# Mutating a minibinder at its interface with TsaE

The target is the tRNA threonylcarbamoyladenosine biosynthesis protein TsaE from candidate phyla bacteria, possibly a single domain of it, and the starting design is a helical minibinder of 91 residues. All structures and changes in binding described here are predictions, not measurements.

Target sequence: MKIENPEQMHEYGKALAQHHSILLLEGELGAGKTTLIKGFAEGLGIDPNLVQSPTYAYLNTYADKLLHIDMYRLKSFEELIEKGILNQISEFETIVIEWPKWIDQLDLDTYLHIKIHKLSAELREIELLN

Starting design: LEELLKNPNLTKEEKVAIVRNLAREYKAKLKEAMARVGDPEFEAEAHRLQRELLRALYQAMRYIMQGEYRKAAKELEEAVEAVKEQLRKAQ

Backbone model:
Amino acid sequence: MKIENPEQMHEYGKALAQHHSILLLEGELGAGKTTLIKGFAEGLGIDPNLVQSPTYAYLNTYADKLLHIDMYRLKSFEELIEKGILNQISEFETIVIEWPKWIDQLDLDTYLHIKIHKLSAELREIELLN
Amino acid sequence: LEELLKNPNLTKEEKVAIVRNLAREYKAKLKEAMARVGDPEFEAEAHRLQRELLRALYQAMRYIMQGEYRKAAKELEEAVEAVKEQLRKAQ
């Protein structure tokens, strides 16, 4: 599926919130992950301006409703356990994970796994990996 | 479960795998029972128990990393017993 501009990426994320509770997102820097997540948050009734990519904290929560995790800097599954990130996953119904790792070991029920391809300055392609 | 988790010949990674496999077993049994029974009230409770089982699994994993094997076993066994009770209603 093609996305032609950031507004379409935002609307795509918003529409996903109607049918999906857990998103796993991959894509290079600037591919549009944060724009999609802002849309997803808006679809959940959350102010999209609260959304910012986690950095050293590994996760953010918004309105006690959306858990936003970035696994890029995580080095092992044991680190997920030790930092209490898995415990947070079990406490939230709606979750977005950037750069998902160890997916099989998470034992998640239902999720949508998305890769965003940057084709040009504004053009993106959505690939569903499951 | 407590005696198995206290086995000094097992690594923490192996102990984590043991609790994960146990939780997966009962999650699968609930899924099979939901399909067989087909009752919305049974299904709603089974989904609640699957979420509680996952929460107990993750807490047990954390206790394992801390070397608290009795607490890990207790956490998971309590969730598994609740699942077993629900499964008996499907018989």

The binder presents its second and third helices to TsaE. From helix 2, Arg20, Arg24 and Lys27 reach a target stretch containing Asp104, Gln105, Asp107 and Asp109. From helix 3, Tyr58, Met61 and Met65 cover target Phe77, Ile81, Leu86 and Ile89, while Arg55 rests against target Ser90 and Gln59 hydrogen-bonds to target Asn87. Every mutation is in the binder, and each variant is built on and compared with the running best, initially this design.

## p.Leu57Pro + p.Gln86Leu

Leu57, in helix 3, grazes target Asp107, while the binder's Gln86, in helix 4, has no regular partner on the target. With proline and leucine in their places, predicted affinity falls sharply, and no reliable binding mode emerges. Proline lacks a backbone amide hydrogen and may distort the helix carrying much of the interface, although the mutations are not tested separately.

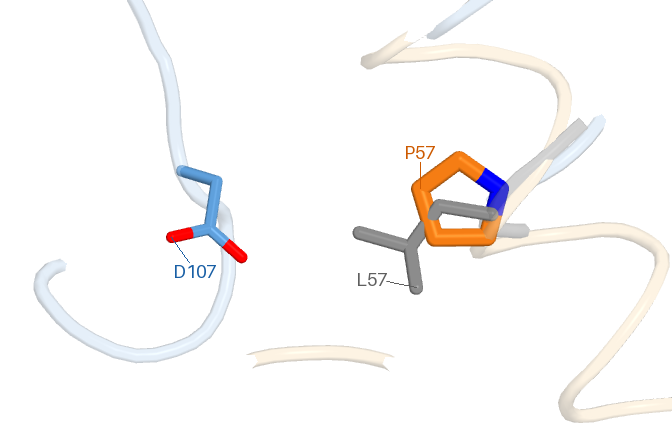
The p.Leu57Pro site near target Asp107, with the variant superimposed on the earlier pose, the old side chain gray, the new one orange and the target blue. Each close-up shows one of several predicted models, with close polar atoms joined by dashes; the description keeps to bonds found in a majority of the models.

## p.Arg24Lys + p.Tyr58Met

Arg24 forms salt bridges with target Asp104 and Asp107 and hydrogen-bonds to the Asp104 backbone. Tyr58 lies against target Leu86, Ile89 and Ser90 and bonds to the Leu106 backbone. The variant scores far below the running best and cannot be placed with confidence. Lysine keeps the charge but lacks arginine's branched array of hydrogen-bond donors, and methionine lacks a flat ring, so either could be responsible.

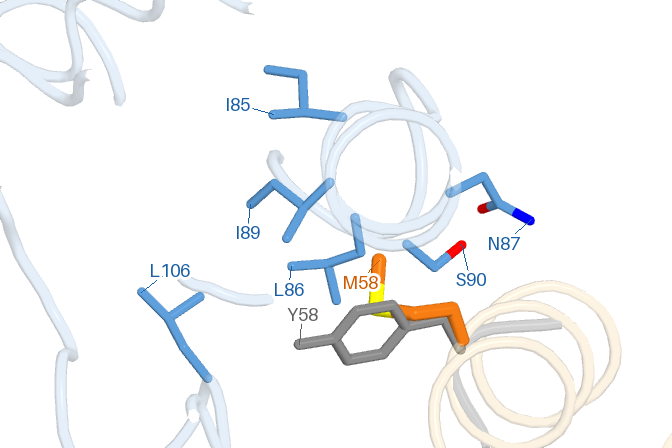
The p.Tyr58Met site, superimposed on the earlier pose, with target Leu86, Ile89, Ser90 and Leu106.

## p.Leu54Arg + p.Met61Tyr

In helix 3, Leu54 skims target Leu106 and Asp107, and Met61 covers target Phe77 and Ile81. Predicted affinity is essentially unchanged. Tyr61 stays on Phe77 and trades Ile81 for Gln105, whose backbone it hydrogen-bonds, while Arg54 makes only glancing contacts. The salt bridge to target Asp107 passes from Arg20 to Lys27, so gains and losses may cancel.

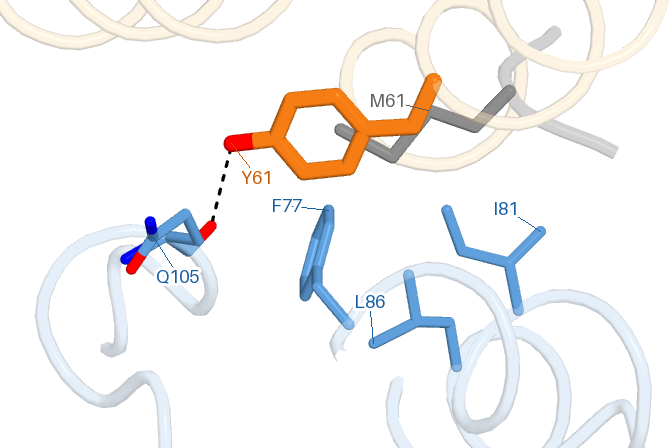
The p.Met61Tyr site with target Phe77, Ile81, Leu86 and Gln105.

## p.Arg20Asn + p.Leu57Val + p.Met61Ser

Arg20 hydrogen-bonds to target Gln105 and pairs with Asp107, which Leu57 brushes; Met61 sits on target Phe77 and Ile81. The calculation strongly disfavors the combination and finds no dependable pose. All the replacements are smaller, so lost reach, charge and nonpolar cover could each contribute.

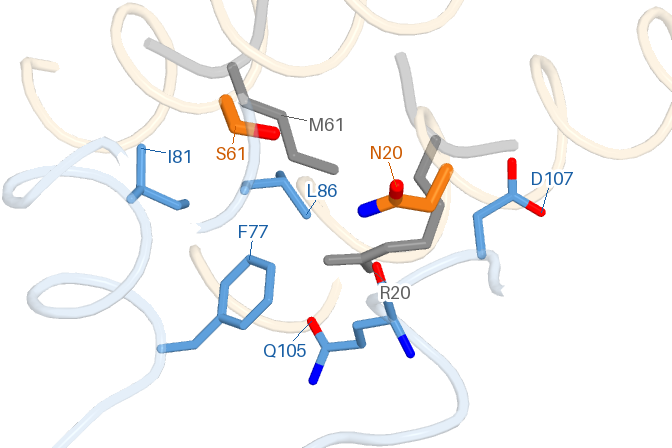
The p.Arg20Asn and p.Met61Ser sites with target Phe77, Ile81, Gln105 and Asp107.

## p.Tyr58Phe + p.Arg62Lys

Tyr58 combines ring packing with a bond to the backbone of target Leu106, and Arg62, a turn further along, lightly touches target Ile81, Glu82, Gly84 and Asn87. The variant scores level with the running best, which stays in place. Phe58 gives up the hydrogen bond and the contact with target Ile89 but holds Leu86 and Ser90, and Lys62 remains loosely engaged. This suggests that the ring at position 58 matters more than its hydroxyl.

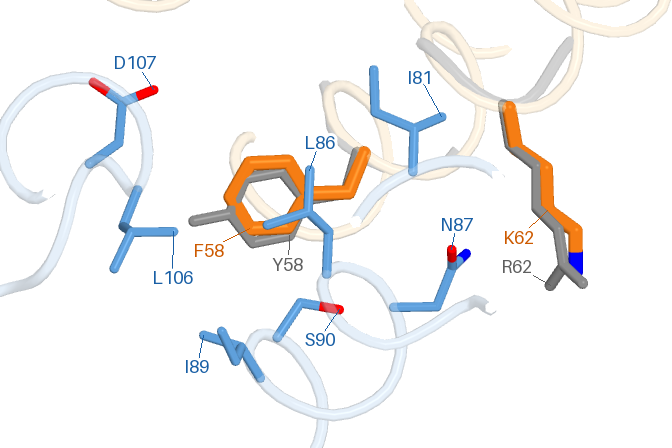
The p.Tyr58Phe and p.Arg62Lys sites with target Ile81, Leu86, Asn87, Ile89 and Ser90.

## p.Glu43Phe + p.Arg62Tyr

Glu43, in helix 3, makes no lasting contact with TsaE, and Arg62 only brushes the surface around target Ile81. The modelled interface improves, and the variant becomes the running best. Tyr62 now settles against Ile81, plausibly because a broad ring covers this nonpolar side chain better than a flexible, charged one. Phe43 remains outside the interface, though an indirect contribution cannot be excluded.

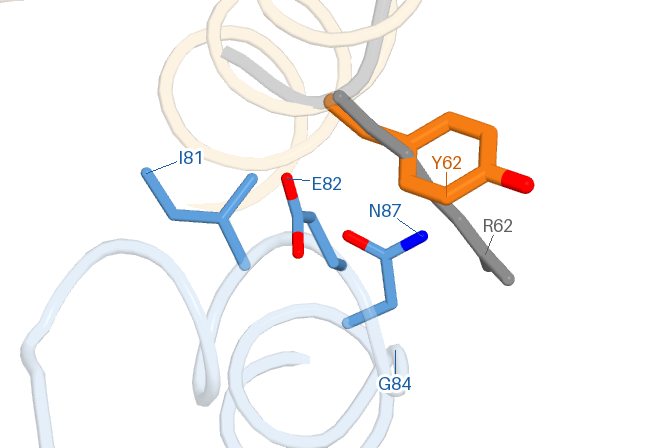
The p.Arg62Tyr site with target Ile81, Glu82, Gly84 and Asn87.

## p.Arg51Tyr + p.Tyr62Asn

Arg51, in helix 3, has marginal contact with target Ser90 and Glu93, and Tyr62 rests on target Ile81. These mutations are expected to reduce affinity greatly. Tyr51 no longer engages the target, and Asn62 merely grazes Ile81 and Asn87. Uncovering Ile81 is a likely cost, and losing a positive charge near Glu93 may add to it.

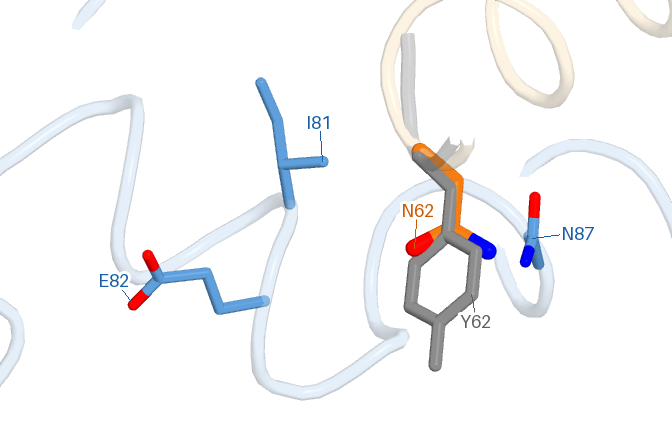
The p.Tyr62Asn site with target Ile81, Glu82 and Asn87.

## p.Glu13Ser + p.Gln50Leu

Glu13, in helix 2, places its negative charge close to that of target Glu78, while Gln50, in helix 3, has no consistent target contact. Predicted affinity rises, and both mutations are carried forward. Ser13 touches Glu78 lightly, as Leu50 does target Asp109. Relief of charge repulsion is the simplest explanation, although a role for Leu50 remains possible.

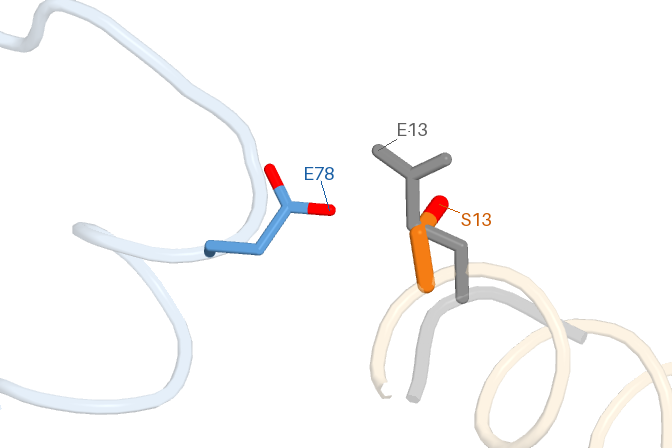
The p.Glu13Ser site with target Glu78.

## p.Arg20His + p.Met61Ala

Arg20 lies along target Gln105 and Asp107, and Met61 spans target Phe77 and Ile81. The modelled interface deteriorates markedly. His20 keeps both neighbors and hydrogen-bonds to Asp107, but Ala61 reaches only Ile81, and packing loosens at the binder's Arg24 and Arg55. Alanine probably leaves the nonpolar patch underfilled, and the largely uncharged histidine may suit the acidic surface less well.

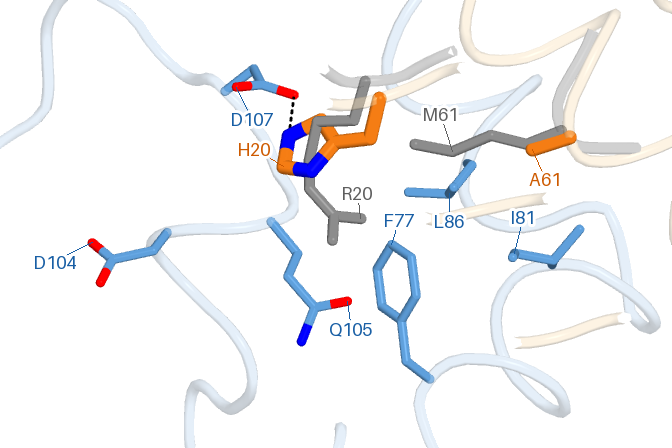
The p.Arg20His and p.Met61Ala sites with target Phe77, Ile81, Gln105 and Asp107.

## p.Lys31His + p.Tyr62Trp

In the running best, Lys31 of helix 2 forms a salt bridge with target Asp109, and Tyr62 covers target Ile81. The calculation shows no clear preference, and neither mutation is kept. His31 replaces the salt bridge with a hydrogen bond, and Trp62 still lies on Ile81. Each appears to do roughly the job of its predecessor.

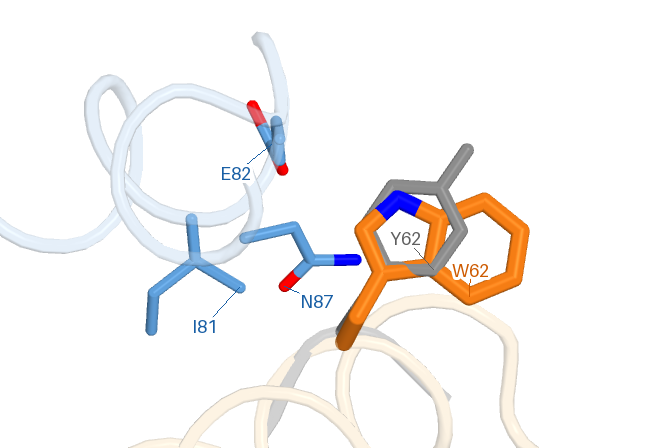
The p.Tyr62Trp site with target Ile81, Glu82 and Asn87.

## p.Lys27Glu + p.Lys31Glu

Both lysines pair with target Asp109, and Lys27 also hydrogen-bonds to the backbone of target Asp107. With their charges reversed, predicted affinity falls steeply. Neither glutamate engages TsaE, and the binder's Arg20, Arg24 and Tyr58 rearrange their contacts. Repulsion from the acidic loop, in place of attraction, is the probable cause.

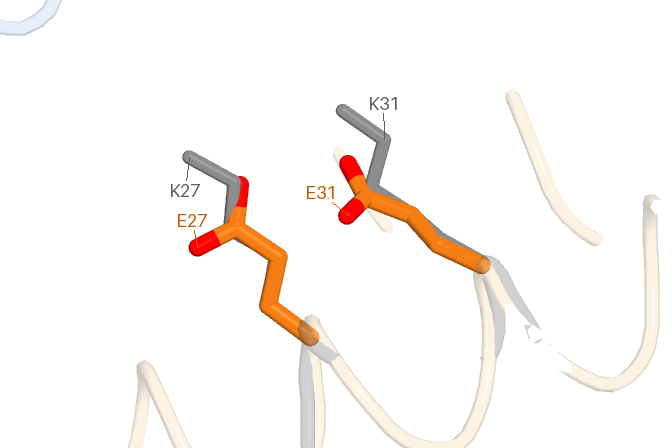
The p.Lys27Glu and p.Lys31Glu sites, with the old binder superimposed on the new pose and no target residue near enough to be drawn.

## p.Tyr62Thr + p.Met65Arg

Tyr62 and Met65 share target Ile81, and Met65 also lies against target Glu78 and Glu82. The pair is heavily disfavored by the calculation. Thr62 only skims Ile81 and Asn87, while Arg65 keeps Ile81 and Glu82 but forms no salt bridge with either glutamate. The binder's Val16 also leaves Ile81, and Lys27 loses its pairing with target Asp109. Polar side chains seem to be poor cover for Ile81, even with acidic residues nearby.

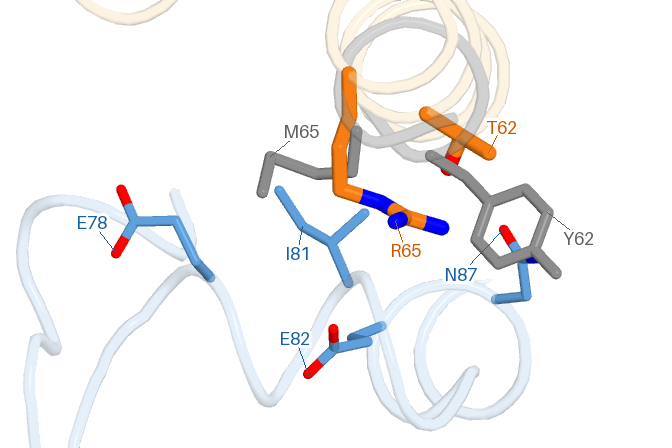
The p.Tyr62Thr and p.Met65Arg sites with target Glu78, Ile81, Glu82 and Asn87.

## p.Tyr62Trp + p.Met65Leu

Again the starting point is Tyr62 on target Ile81 and Met65 across target Glu78, Ile81 and Glu82. This variant scores below the running best. Both new residues keep those partners, but Val16 parts from Ile81 and Gln59 loses its bond to target Asn87. Since Trp62 was tolerated alongside His31, the branched leucine, alone or beside the larger ring, may be shifting the fit.

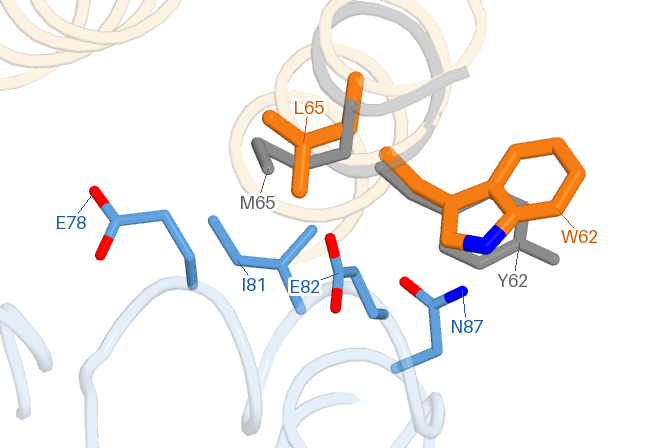
The p.Tyr62Trp and p.Met65Leu sites with target Glu78, Ile81, Glu82 and Asn87.

## p.Val16Glu + p.Arg20Glu

In helix 2, Val16 contacts target Ile81, and Arg20 lies against target Gln105 and Asp107. Glutamates at both positions are expected to reduce affinity severely, and the complex has no trustworthy pose. Judging from the earlier arrangement, one charge would land against a nonpolar side chain and the other beside an aspartate, both unfavorable settings.

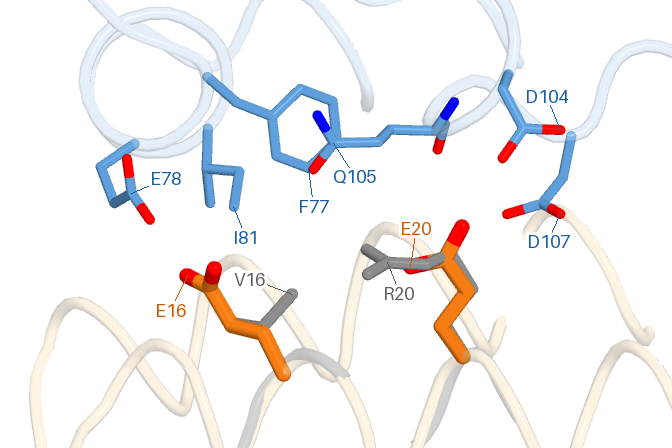
The p.Val16Glu and p.Arg20Glu sites, superimposed on the earlier pose, with target Glu78, Ile81, Gln105 and Asp107.

## p.Asp39Ser + p.His47Gln + p.Leu57Gln

Asp39, in a loop, and His47, in helix 3, have no regular target partners, while Leu57 grazes target Asp107. The calculation favors this variant, which becomes the running best. Gln57 hydrogen-bonds to Asp107, as neither leucine nor the proline and valine tried earlier could do through their side chains. That bond is the likeliest source of the gain, since Ser39 and Gln47 stay clear of the target, but it is not tested alone.

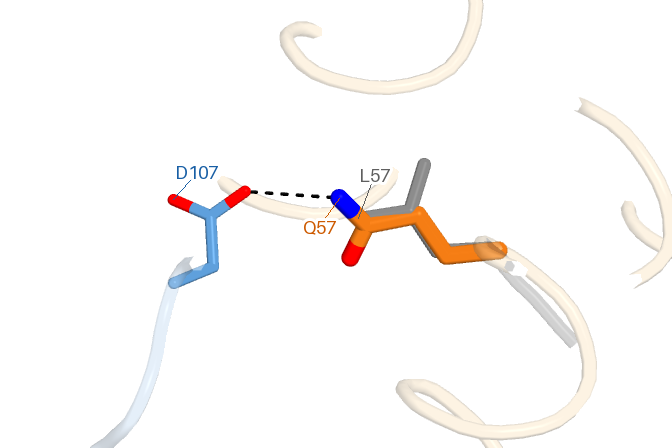
The p.Leu57Gln site with target Asp107.

## p.Ala60Ser + p.Tyr62Trp

Ala60, in helix 3, does not engage TsaE, and Tyr62 now rests on target Ile81 and Gly84. Predicted affinity stays about the same, and the running best is retained. Ser60 finds no partner, while Trp62 keeps Ile81 and exchanges Gly84 for Glu82. The larger ring apparently offers no advantage over tyrosine.

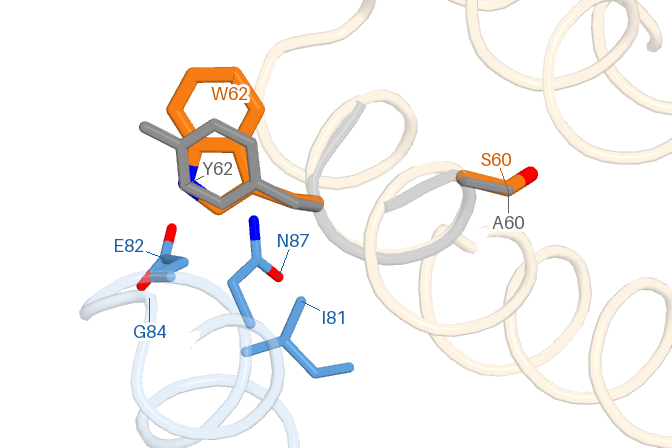
The p.Ala60Ser and p.Tyr62Trp sites with target Ile81, Glu82, Gly84 and Asn87.

## The final design and what TsaE asks of a binder

The overall best carries p.Glu13Ser + p.Asp39Ser + p.Glu43Phe + p.His47Gln + p.Gln50Leu + p.Leu57Gln + p.Arg62Tyr. It scores far above the starting design in predicted affinity, and its interface is modelled with confidence.

Final design: LEELLKNPNLTKSEKVAIVRNLAREYKAKLKEAMARVGSPEFFAEAQRLLRELLRAQYQAMYYIMQGEYRKAAKELEEAVEAVKEQLRKAQ

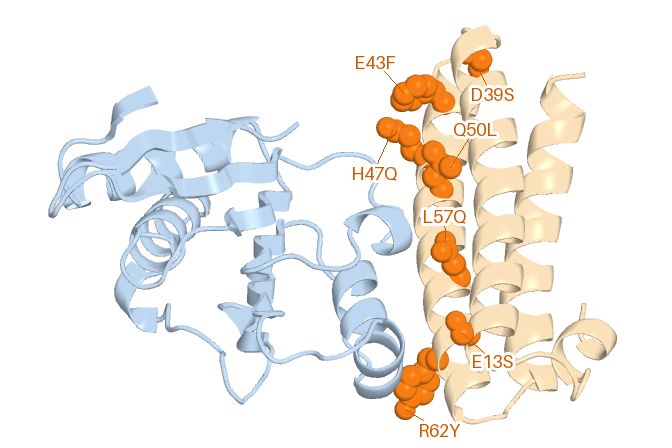
The whole final complex, with the target pale blue, the binder pale orange and the side chains that differ from the start as orange spheres.

The predictions favor a binder that satisfies two kinds of surface, although the evidence comes from combined mutations. The acidic stretch from target Asp104 to Asp109 calls for positive charge and hydrogen-bond donors: Arg20, Arg24, Lys27 and Lys31, with histidine apparently tolerated at position 31, and Gln57 facing Asp107. Opposite target Glu78, they favor a small, neutral residue at position 13, where serine forms a hydrogen bond in the final model.

The nonpolar surface around target Ile81, Leu86 and Ile89 is best covered by Val16, an aromatic ring at 58, a large side chain such as methionine or tyrosine at 61, tyrosine or tryptophan at 62, and methionine at 65. Arg55 and Gln59 complete the interface at target Ser90 and Asn87. The calculations argue against negative charge along the binding face of helix 2, small side chains at 61 or 62, arginine or leucine at 65, and proline within helix 3.